Biochemist: A glutamate on one of the target's helices is ringed by binder residues. The target is a DUF2795 domain-containing protein from Microbacterium, and the binder is a nanobody, numbered sequentially.

Target: MLLSPTLDRFLASMEYPALRDDLLREAAREGLCTEDRALLESLPEQSYSAAWHIRYRLGRAALAEAFESRKPVAA

Starting binder: QVQLVESGGGSVQAGGSLRLSCAASGVLFYVIRLGWFRQAPGKQREFVAAIITVEDSTYYADSVKGRFTITRDNAKNTMYLQMDSLKPEDTAVYYCNARKFLAPGKLPDYWGQGTQVTVSS

The two are predicted to dock like this:
Amino acid sequence: MLLSPTLDRFLASMEYPALRDDLLREAAREGLCTEDRALLESLPEQSYSAAWHIRYRLGRAALAEAFESRKPVAA
Amino acid sequence: QVQLVESGGGSVQAGGSLRLSCAASGVLFYVIRLGWFRQAPGKQREFVAAIITVEDSTYYADSVKGRFTITRDNAKNTMYLQMDSLKPEDTAVYYCNARKFLAPGKLPDYWGQGTQVTVSS
């Protein structure tokens, strides 16, 4: 999944290791938009060792939902 | 957040072709599916075709396989539906759709206003 440029830069600039709560606090302080913050809020409560770890988790979640979206759904 | 505008609808005789366009604008990050749906009078909206954007794969309803082709042009933020060998049963309002991923179970859909396709015998 392609992250917004703002979220991508945010993840690259964070100090690691970081807890989910550290990410959320810094995202609020830096004024990340509602969608970017919702993605961070969806992360499991754990310590994250680097930006790639967070990108991996978000990418896996998006891929899983994309596979579920292949099924036809009534409007 | 996402605005979708369909164009290219119209009237055509059976066996003819049309190409629909869907121009997308607004905040396009986190879109995981682009698609076409249609609704004939008195019927429920039904799935026609989709692109799963994270893997760039396409899917079609059985009723349109081999006749319709979905494509996109990422530079123009536009997707297309090429409709060939049209039948009267294809008569409907065609809607483009975008689905975002914001969280597990939070998958908002955005819809265009629709474009009419009419296929005469």

Structural biologist: That glutamate is the target's E65, met by the binder's I32, F101, G105 and L107. Every structure and binding effect here is computed, not measured.

Biochemist: If the binder edits F29L/I32F/L107I were the only difference from the start, would predicted binding stay the same?

Structural biologist: No, it would fall sharply. In CDR1, F29 lies along target L2 through P5 and I32 against E65 and A66; in CDR3, L107 rests on E65. The variant has no reliable placement, so crowding by F32 is only a guess.

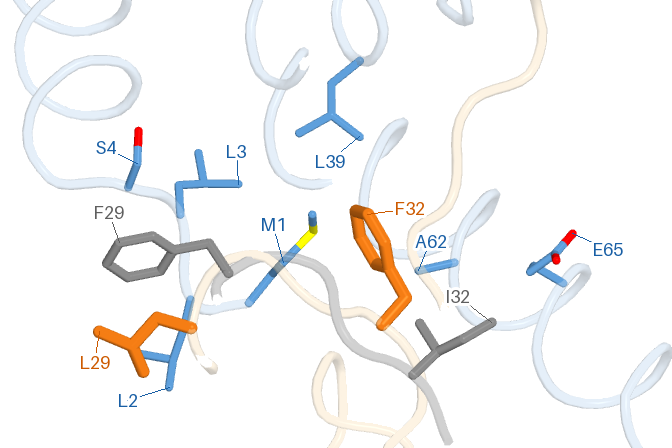
I32F and F29L near target L2, S4 and E65, with old side chains gray, new ones orange and target residues blue. Dashes in these pictures mark polar contacts in a single prediction; only those that persist from model to model count as bonds in the text.

Biochemist: Is the target expected to be bound less tightly after I52L/F101Y/L107E?

Structural biologist: No, about equally tightly. In CDR2, L52 keeps target A66 and R70 and adds F67. Y101 fills the same largely nonpolar patch as F101: target M1, L39, A61, A62 and E65. E107 brings a like charge near E65, perhaps cancelling a gain. The start remains the running best.

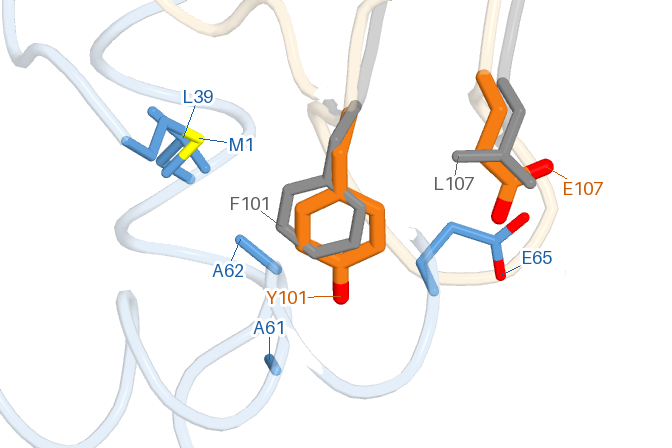
F101Y and L107E near target L39, A62 and E65.

Biochemist: In the model, does Y30V/I32T/Y59W tighten or loosen the complex?

Structural biologist: It loosens it greatly, leaving the pose uncertain. Binder Y30 nestles among target M1, L3, L7, E35 and L39 and hydrogen-bonds to S4 and D36, which valine's side chain cannot do. Binder Y59's hydrogen bond to target R70 is also at stake, and T32 makes a nonpolar contact more polar.

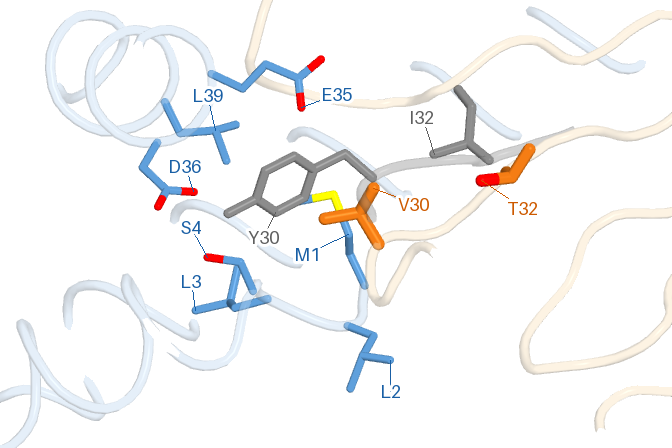
Y30V and I32T, laid onto the earlier pose, near target S4, D36 and L39.

Biochemist: Does V54L/F101I/P104S reduce the predicted hold?

Structural biologist: Yes, severely, and no dependable pose emerges. Binder V54 touches target M1 and L63, while P104 only grazes S42 and E65. Isoleucine may cover F101's patch poorly, and serine may relax the loop.

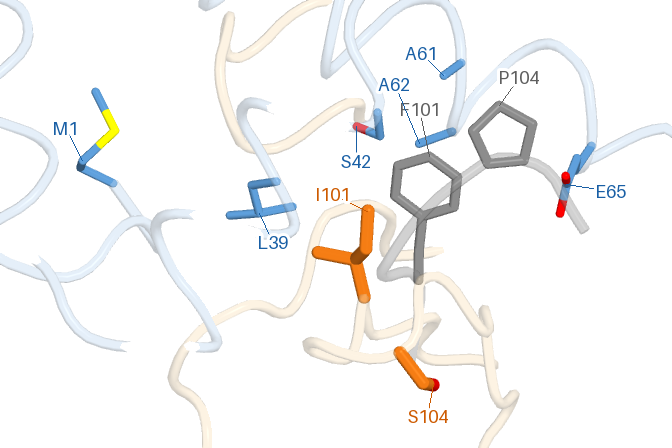
F101I and P104S near target L39, S42 and E65.

Biochemist: Is I32L/Y59K/F101L predicted to be a poorer binder than the running best?

Structural biologist: Yes, poorer, with its placement unresolved. The leucines reshape the contacts around target E65, and K59 puts a positive charge where tyrosine meets target R70, which could repel it.

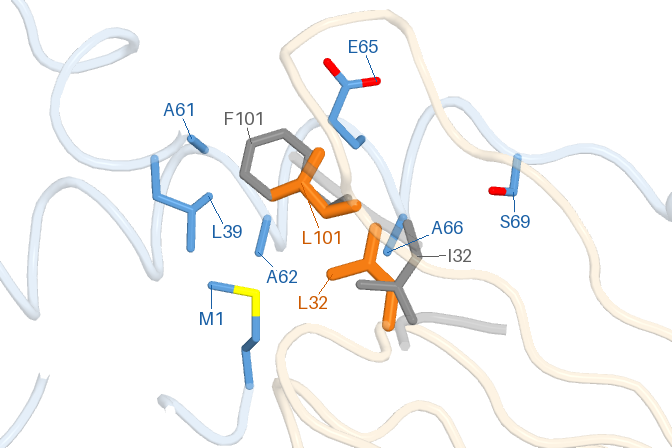
F101L and I32L near target A62, E65 and A66.

Biochemist: With only Y59F/K100V/F101Y changed, would computed binding stay the same?

Structural biologist: No, it would decrease, and the pose is doubtful. Y101 is tolerated in the second trial, so I suspect the other edits: F59 lacks the hydroxyl for target R70, and V100 cannot keep K100's salt bridge to target E35.

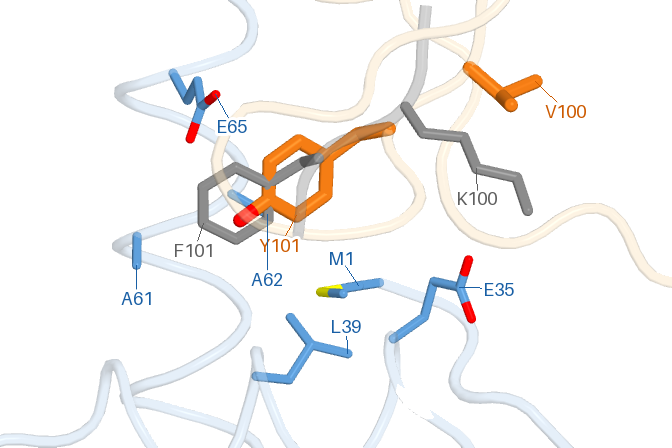
F101Y and K100V near target E35, L39 and E65.

Biochemist: Will the modelled target be bound less tightly after Y30F/I32Y/G105F?

Structural biologist: Yes, far less tightly, without a trustworthy pose. F30 lacks tyrosine's hydrogen-bonding hydroxyl. Binder G105's backbone hydrogen-bonds to target E65, and new rings at 105 and 32 could crowd that approach.

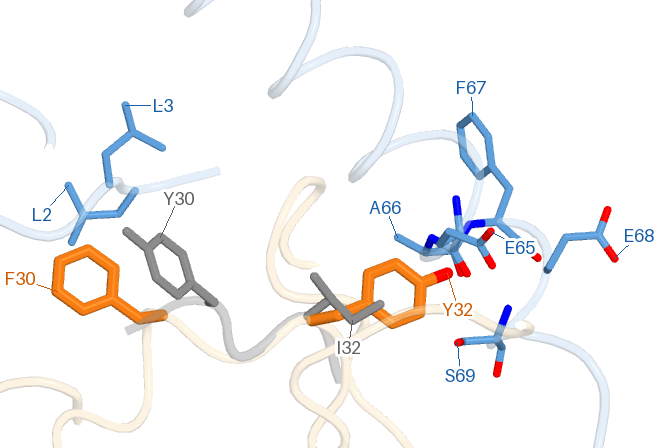
Y30F and I32Y, laid onto the earlier pose, near target L3, E65 and A66.

Biochemist: Does F29K/I32Q/F101G tighten or loosen the computed complex?

Structural biologist: It loosens it greatly, and the binder has no clear position. Nonpolar side chains facing the target's N-terminus and the helix around E65 become charged, polar or absent, probably sacrificing much buried surface.

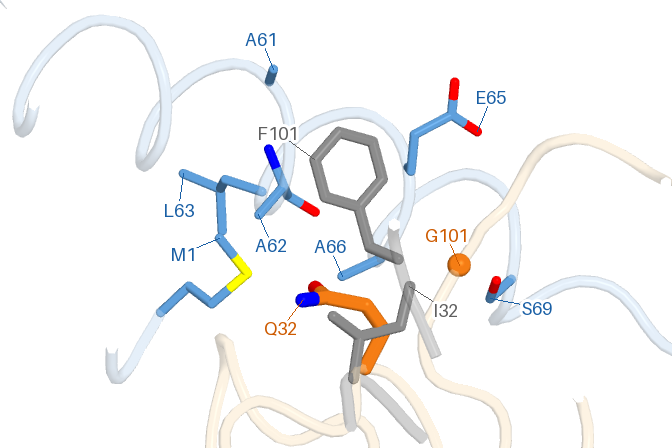
I32Q and F101G, laid onto the earlier pose, near target A62, E65 and A66.

Biochemist: Is the predicted hold reduced by Y30F/I52D/F101V?

Structural biologist: Yes, drastically. Besides losing Y30's hydroxyl and F101's ring, the binder puts a charge where I52 meets target A66 and R70. Aspartate might pair with R70, but no credible pose supports that.

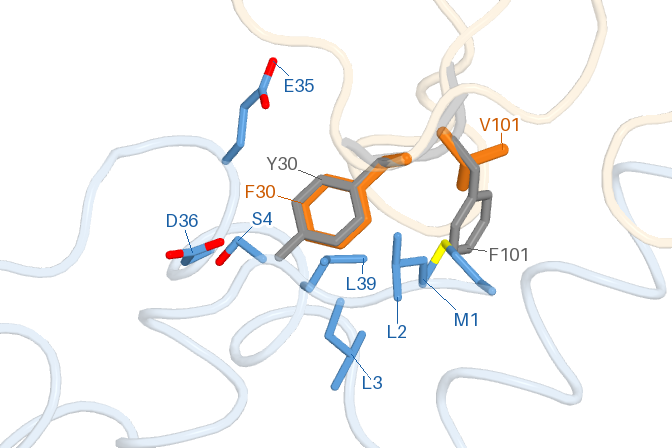
Y30F and F101V, laid onto the earlier pose, near target S4, D36 and L39.

Biochemist: Does the model make I52F/F101R/L107K a poorer binder?

Structural biologist: Yes, poorer, with uncertain geometry. F52 adds bulk by target A66. Positive charges near target E65 look attractive, but F101's patch is mostly nonpolar, and burying arginine there may be costly.

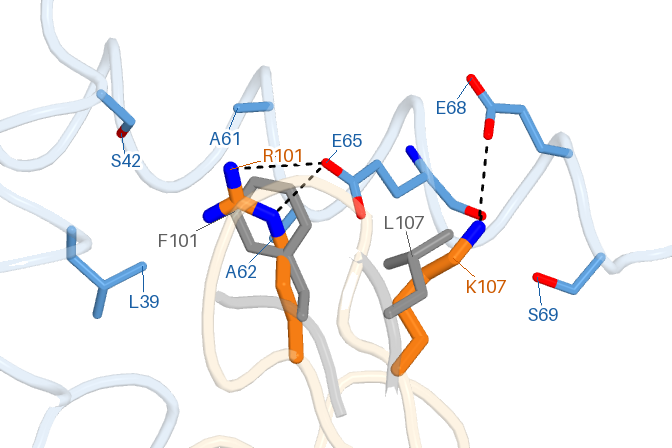
F101R and L107K near target L39, E65 and E68.

Biochemist: If Y30F/L102I/A103S were the only difference, would predicted binding hold steady?

Structural biologist: No, it would drop, leaving no settled pose. Binder L102 leans on target E35, and A103 just brushes S42. Those edits look mild, which points toward Y30's missing hydroxyl without isolating it.

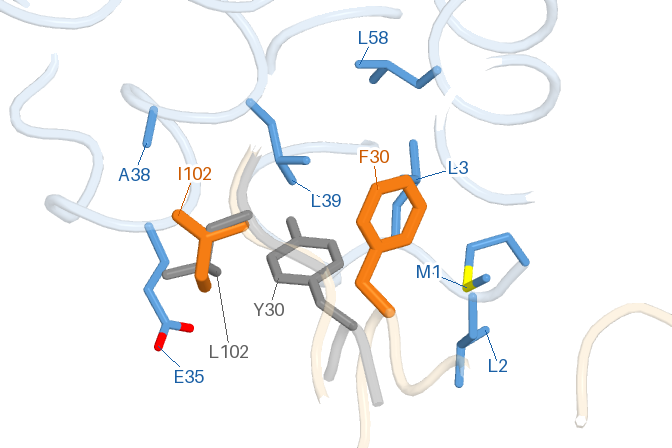
Y30F and L102I near target L3, E35 and L39.

Biochemist: Should we expect the target to be bound less tightly after V54N/A103V/P108I?

Structural biologist: No, much more tightly, and this becomes the running best. V103 reaches target A38, L39 and S42, where alanine hardly makes contact, plausibly burying more helix surface. N54 keeps target M1 but leaves L63, and position 108 has no steady contact either way. Binder R99 gains a hydrogen bond to E65's backbone and P104 meets A61, while I52 loses R70 and L102 largely releases E35. No edit earns the credit alone.

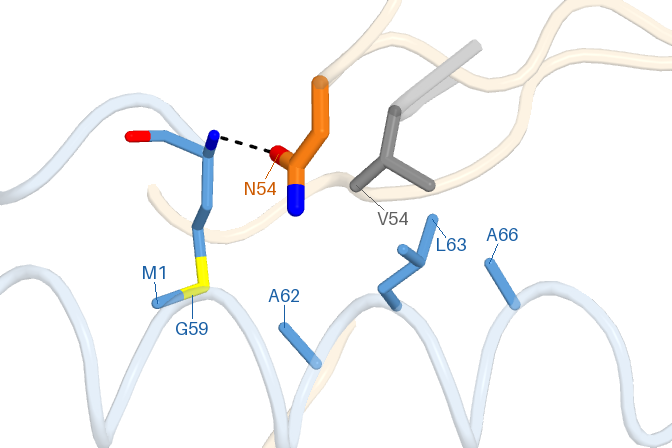
V54N near target M1, A62 and L63.

Biochemist: From there, does N54V/V103A/I108E tighten or loosen the modelled complex?

Structural biologist: It loosens it greatly. A103 only skims target L39 and S42, V54 trades M1 for L63, and binder I32 loses M1. E108 makes no steady contact. Undoing two of the previous edits suggests that one or both matter, though the new charge could act indirectly.

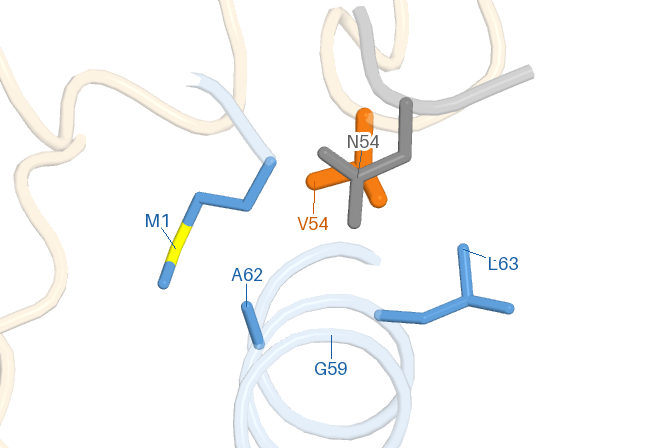
N54V near target M1, A62 and L63.

Biochemist: Does Y30R/R99H/V103L reduce the computed hold?

Structural biologist: Yes, heavily, and the placement is unreliable. Arginine might suit target E35 and D36, but it lacks Y30's ring against L3 and L39. Histidine may be too short for R99's hydrogen bonds to the backbone of E65 and E68, and leucine may overfill V103's spot.

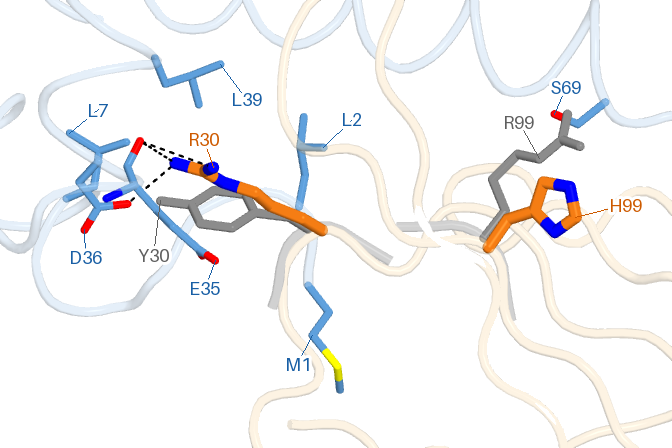
Y30R and R99H near target E35, D36 and S69.

Biochemist: Is I52Y/F101D/L102G a poorer binder in the predictions?

Structural biologist: Yes, far poorer, with no convincing pose. D101 would put a negative charge in a greasy patch beside target E65. Y52 adds bulk where isoleucine meets target A66 and F67, and G102 gives up little contact but may make CDR3 floppier.

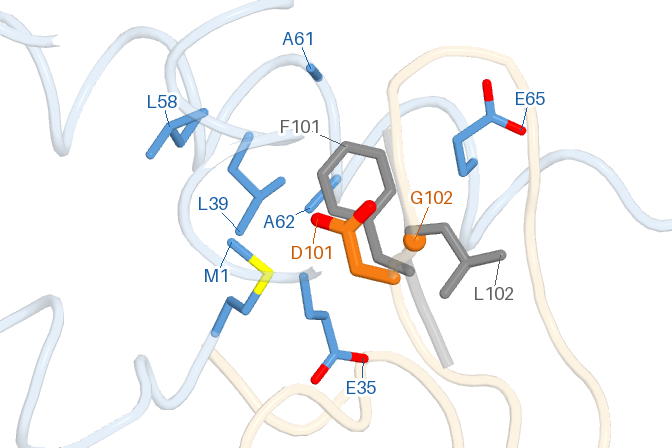
F101D and L102G, laid onto the earlier pose, near target L39, A62 and E65.

Biochemist: With just Y30T/N54V/G105S, would modelled binding stay the same?

Structural biologist: No, it would decrease. T30 keeps target M1 and a backbone hydrogen bond with L2, but loses L3, E35, L39 and the bonds to S4 and D36. Binder K100's salt bridge goes too. V54 moves from target M1 to G59 and A62, while S105 preserves the backbone bond to E65. The losses around position 30 seem the likeliest cause.

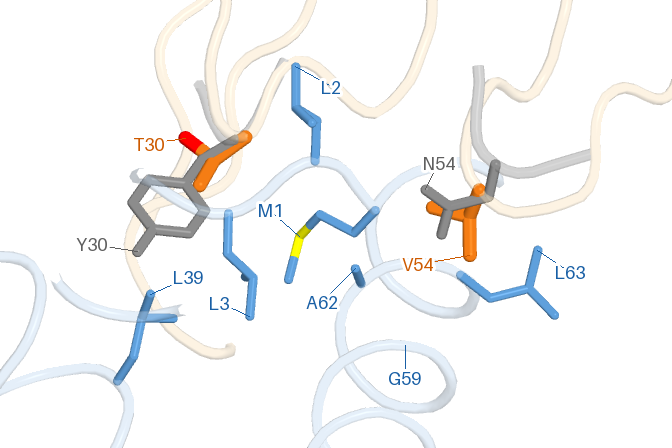
Y30T and N54V near target M1, L39 and A62.

Biochemist: Will the target be bound less tightly after F29L/Y30W/I52D, as computed?

Structural biologist: Yes, much less tightly, with the pose in doubt. L29 offers target L2 through P5 less surface, tryptophan probably cannot reproduce Y30's hydrogen bonds, and D52 sets a charge against nonpolar A66 and F67.

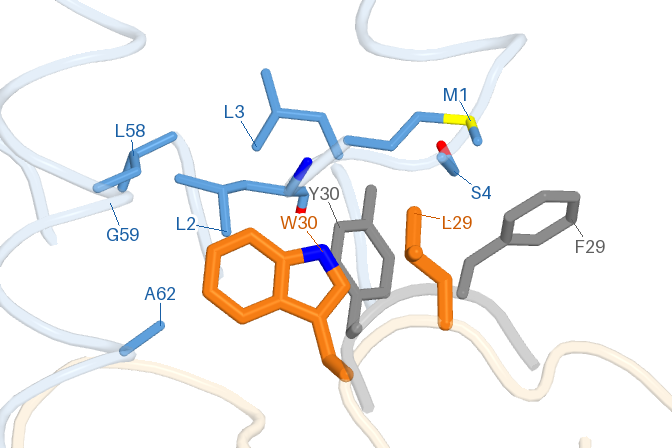
Y30W and F29L near target L2, L3 and S4.

Biochemist: In the model, does F29I/N54S/E55I tighten or loosen the complex?

Structural biologist: It tightens it, giving a new running best. In CDR2, I55 meets target F67 where glutamate lay against L63, a more natural nonpolar pairing that may help. S54 shifts from target M1 to L2, and I29 keeps S4 while trading L2, L3 and P5 for E35. Binder Y30 loses its backbone bond with L2, and P104 leaves S42. The individual contributions remain unknown.

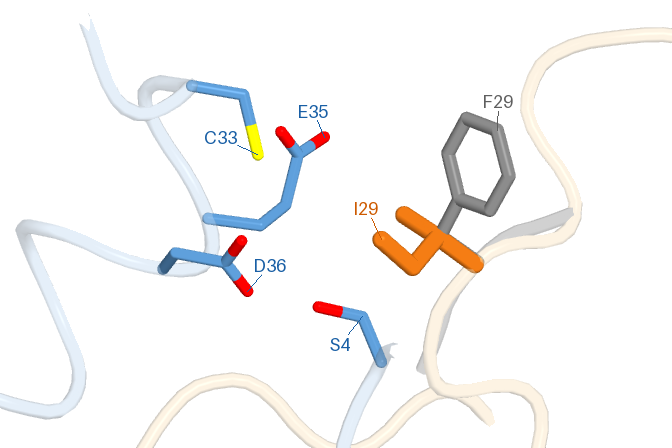
F29I near target S4, E35 and D36, with the old binder laid onto the new pose.

Biochemist: Does Y59K/R99H/V103P reduce the predicted hold?

Structural biologist: Yes, greatly, and no firm pose remains. Binder Y59 now rests on target F67, a poor partner for a buried charge. H99 endangers the hydrogen bonds to the target backbone, and proline could bend CDR3 away from A38, L39 and S42.

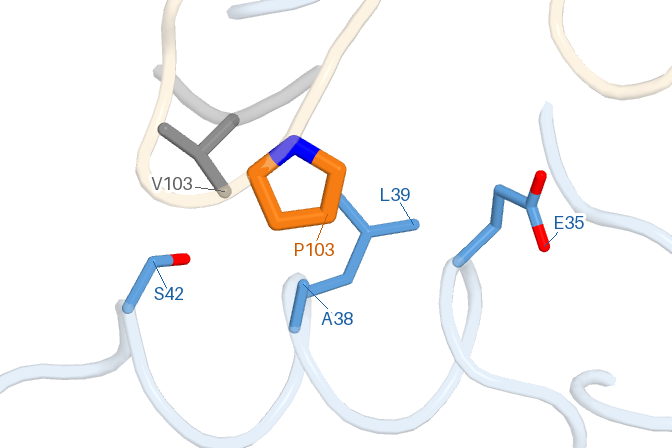
V103P, laid onto the earlier pose, near target A38, L39 and S42.

Biochemist: Which design is best overall?

Structural biologist: The one carrying F29I/V54S/E55I/A103V/P108I relative to the start. It is predicted to bind far better, though confidence in its interface is only moderate.

Final binder: QVQLVESGGGSVQAGGSLRLSCAASGVLIYVIRLGWFRQAPGKQREFVAAIITSIDSTYYADSVKGRFTITRDNAKNTMYLQMDSLKPEDTAVYYCNARKFLVPGKLIDYWGQGTQVTVSS

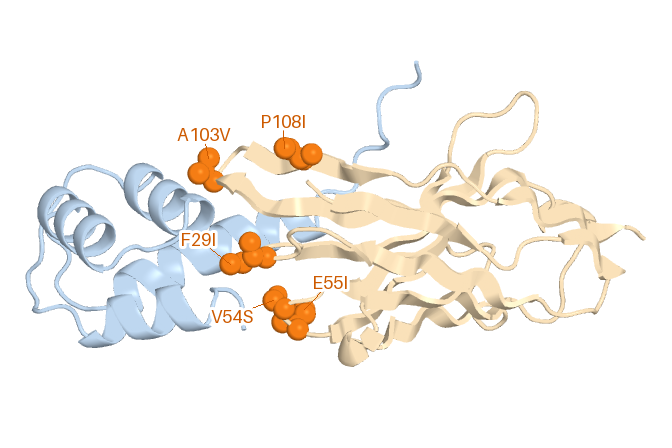
The whole final complex, with the target pale blue, the binder pale orange and side chains that differ from the start as orange spheres.

Biochemist: So what does this target want from a binder?

Structural biologist: The predictions favor tyrosine at binder position 30, with its ring against target L3 and L39 and hydrogen bonds to S4 and D36. They favor an aromatic ring at 101, against L39, A61, A62 and E65, and valine at 103, against A38, L39 and S42. Isoleucines at 32, 52 and 55, with Y59, cover the target's A62 to F67 stretch. K100 pairs with E35, while R99 and the G105 backbone hydrogen-bond around E65. Positions 29 and 54 accept isoleucine and a small polar residue.

Because the edits come in groups, the warnings are inferences too. The predictions argue against replacing Y30, enlarging I32, shortening R99, removing the ring at 101, or putting charges against the nonpolar patches, even where an opposite charge lies nearby.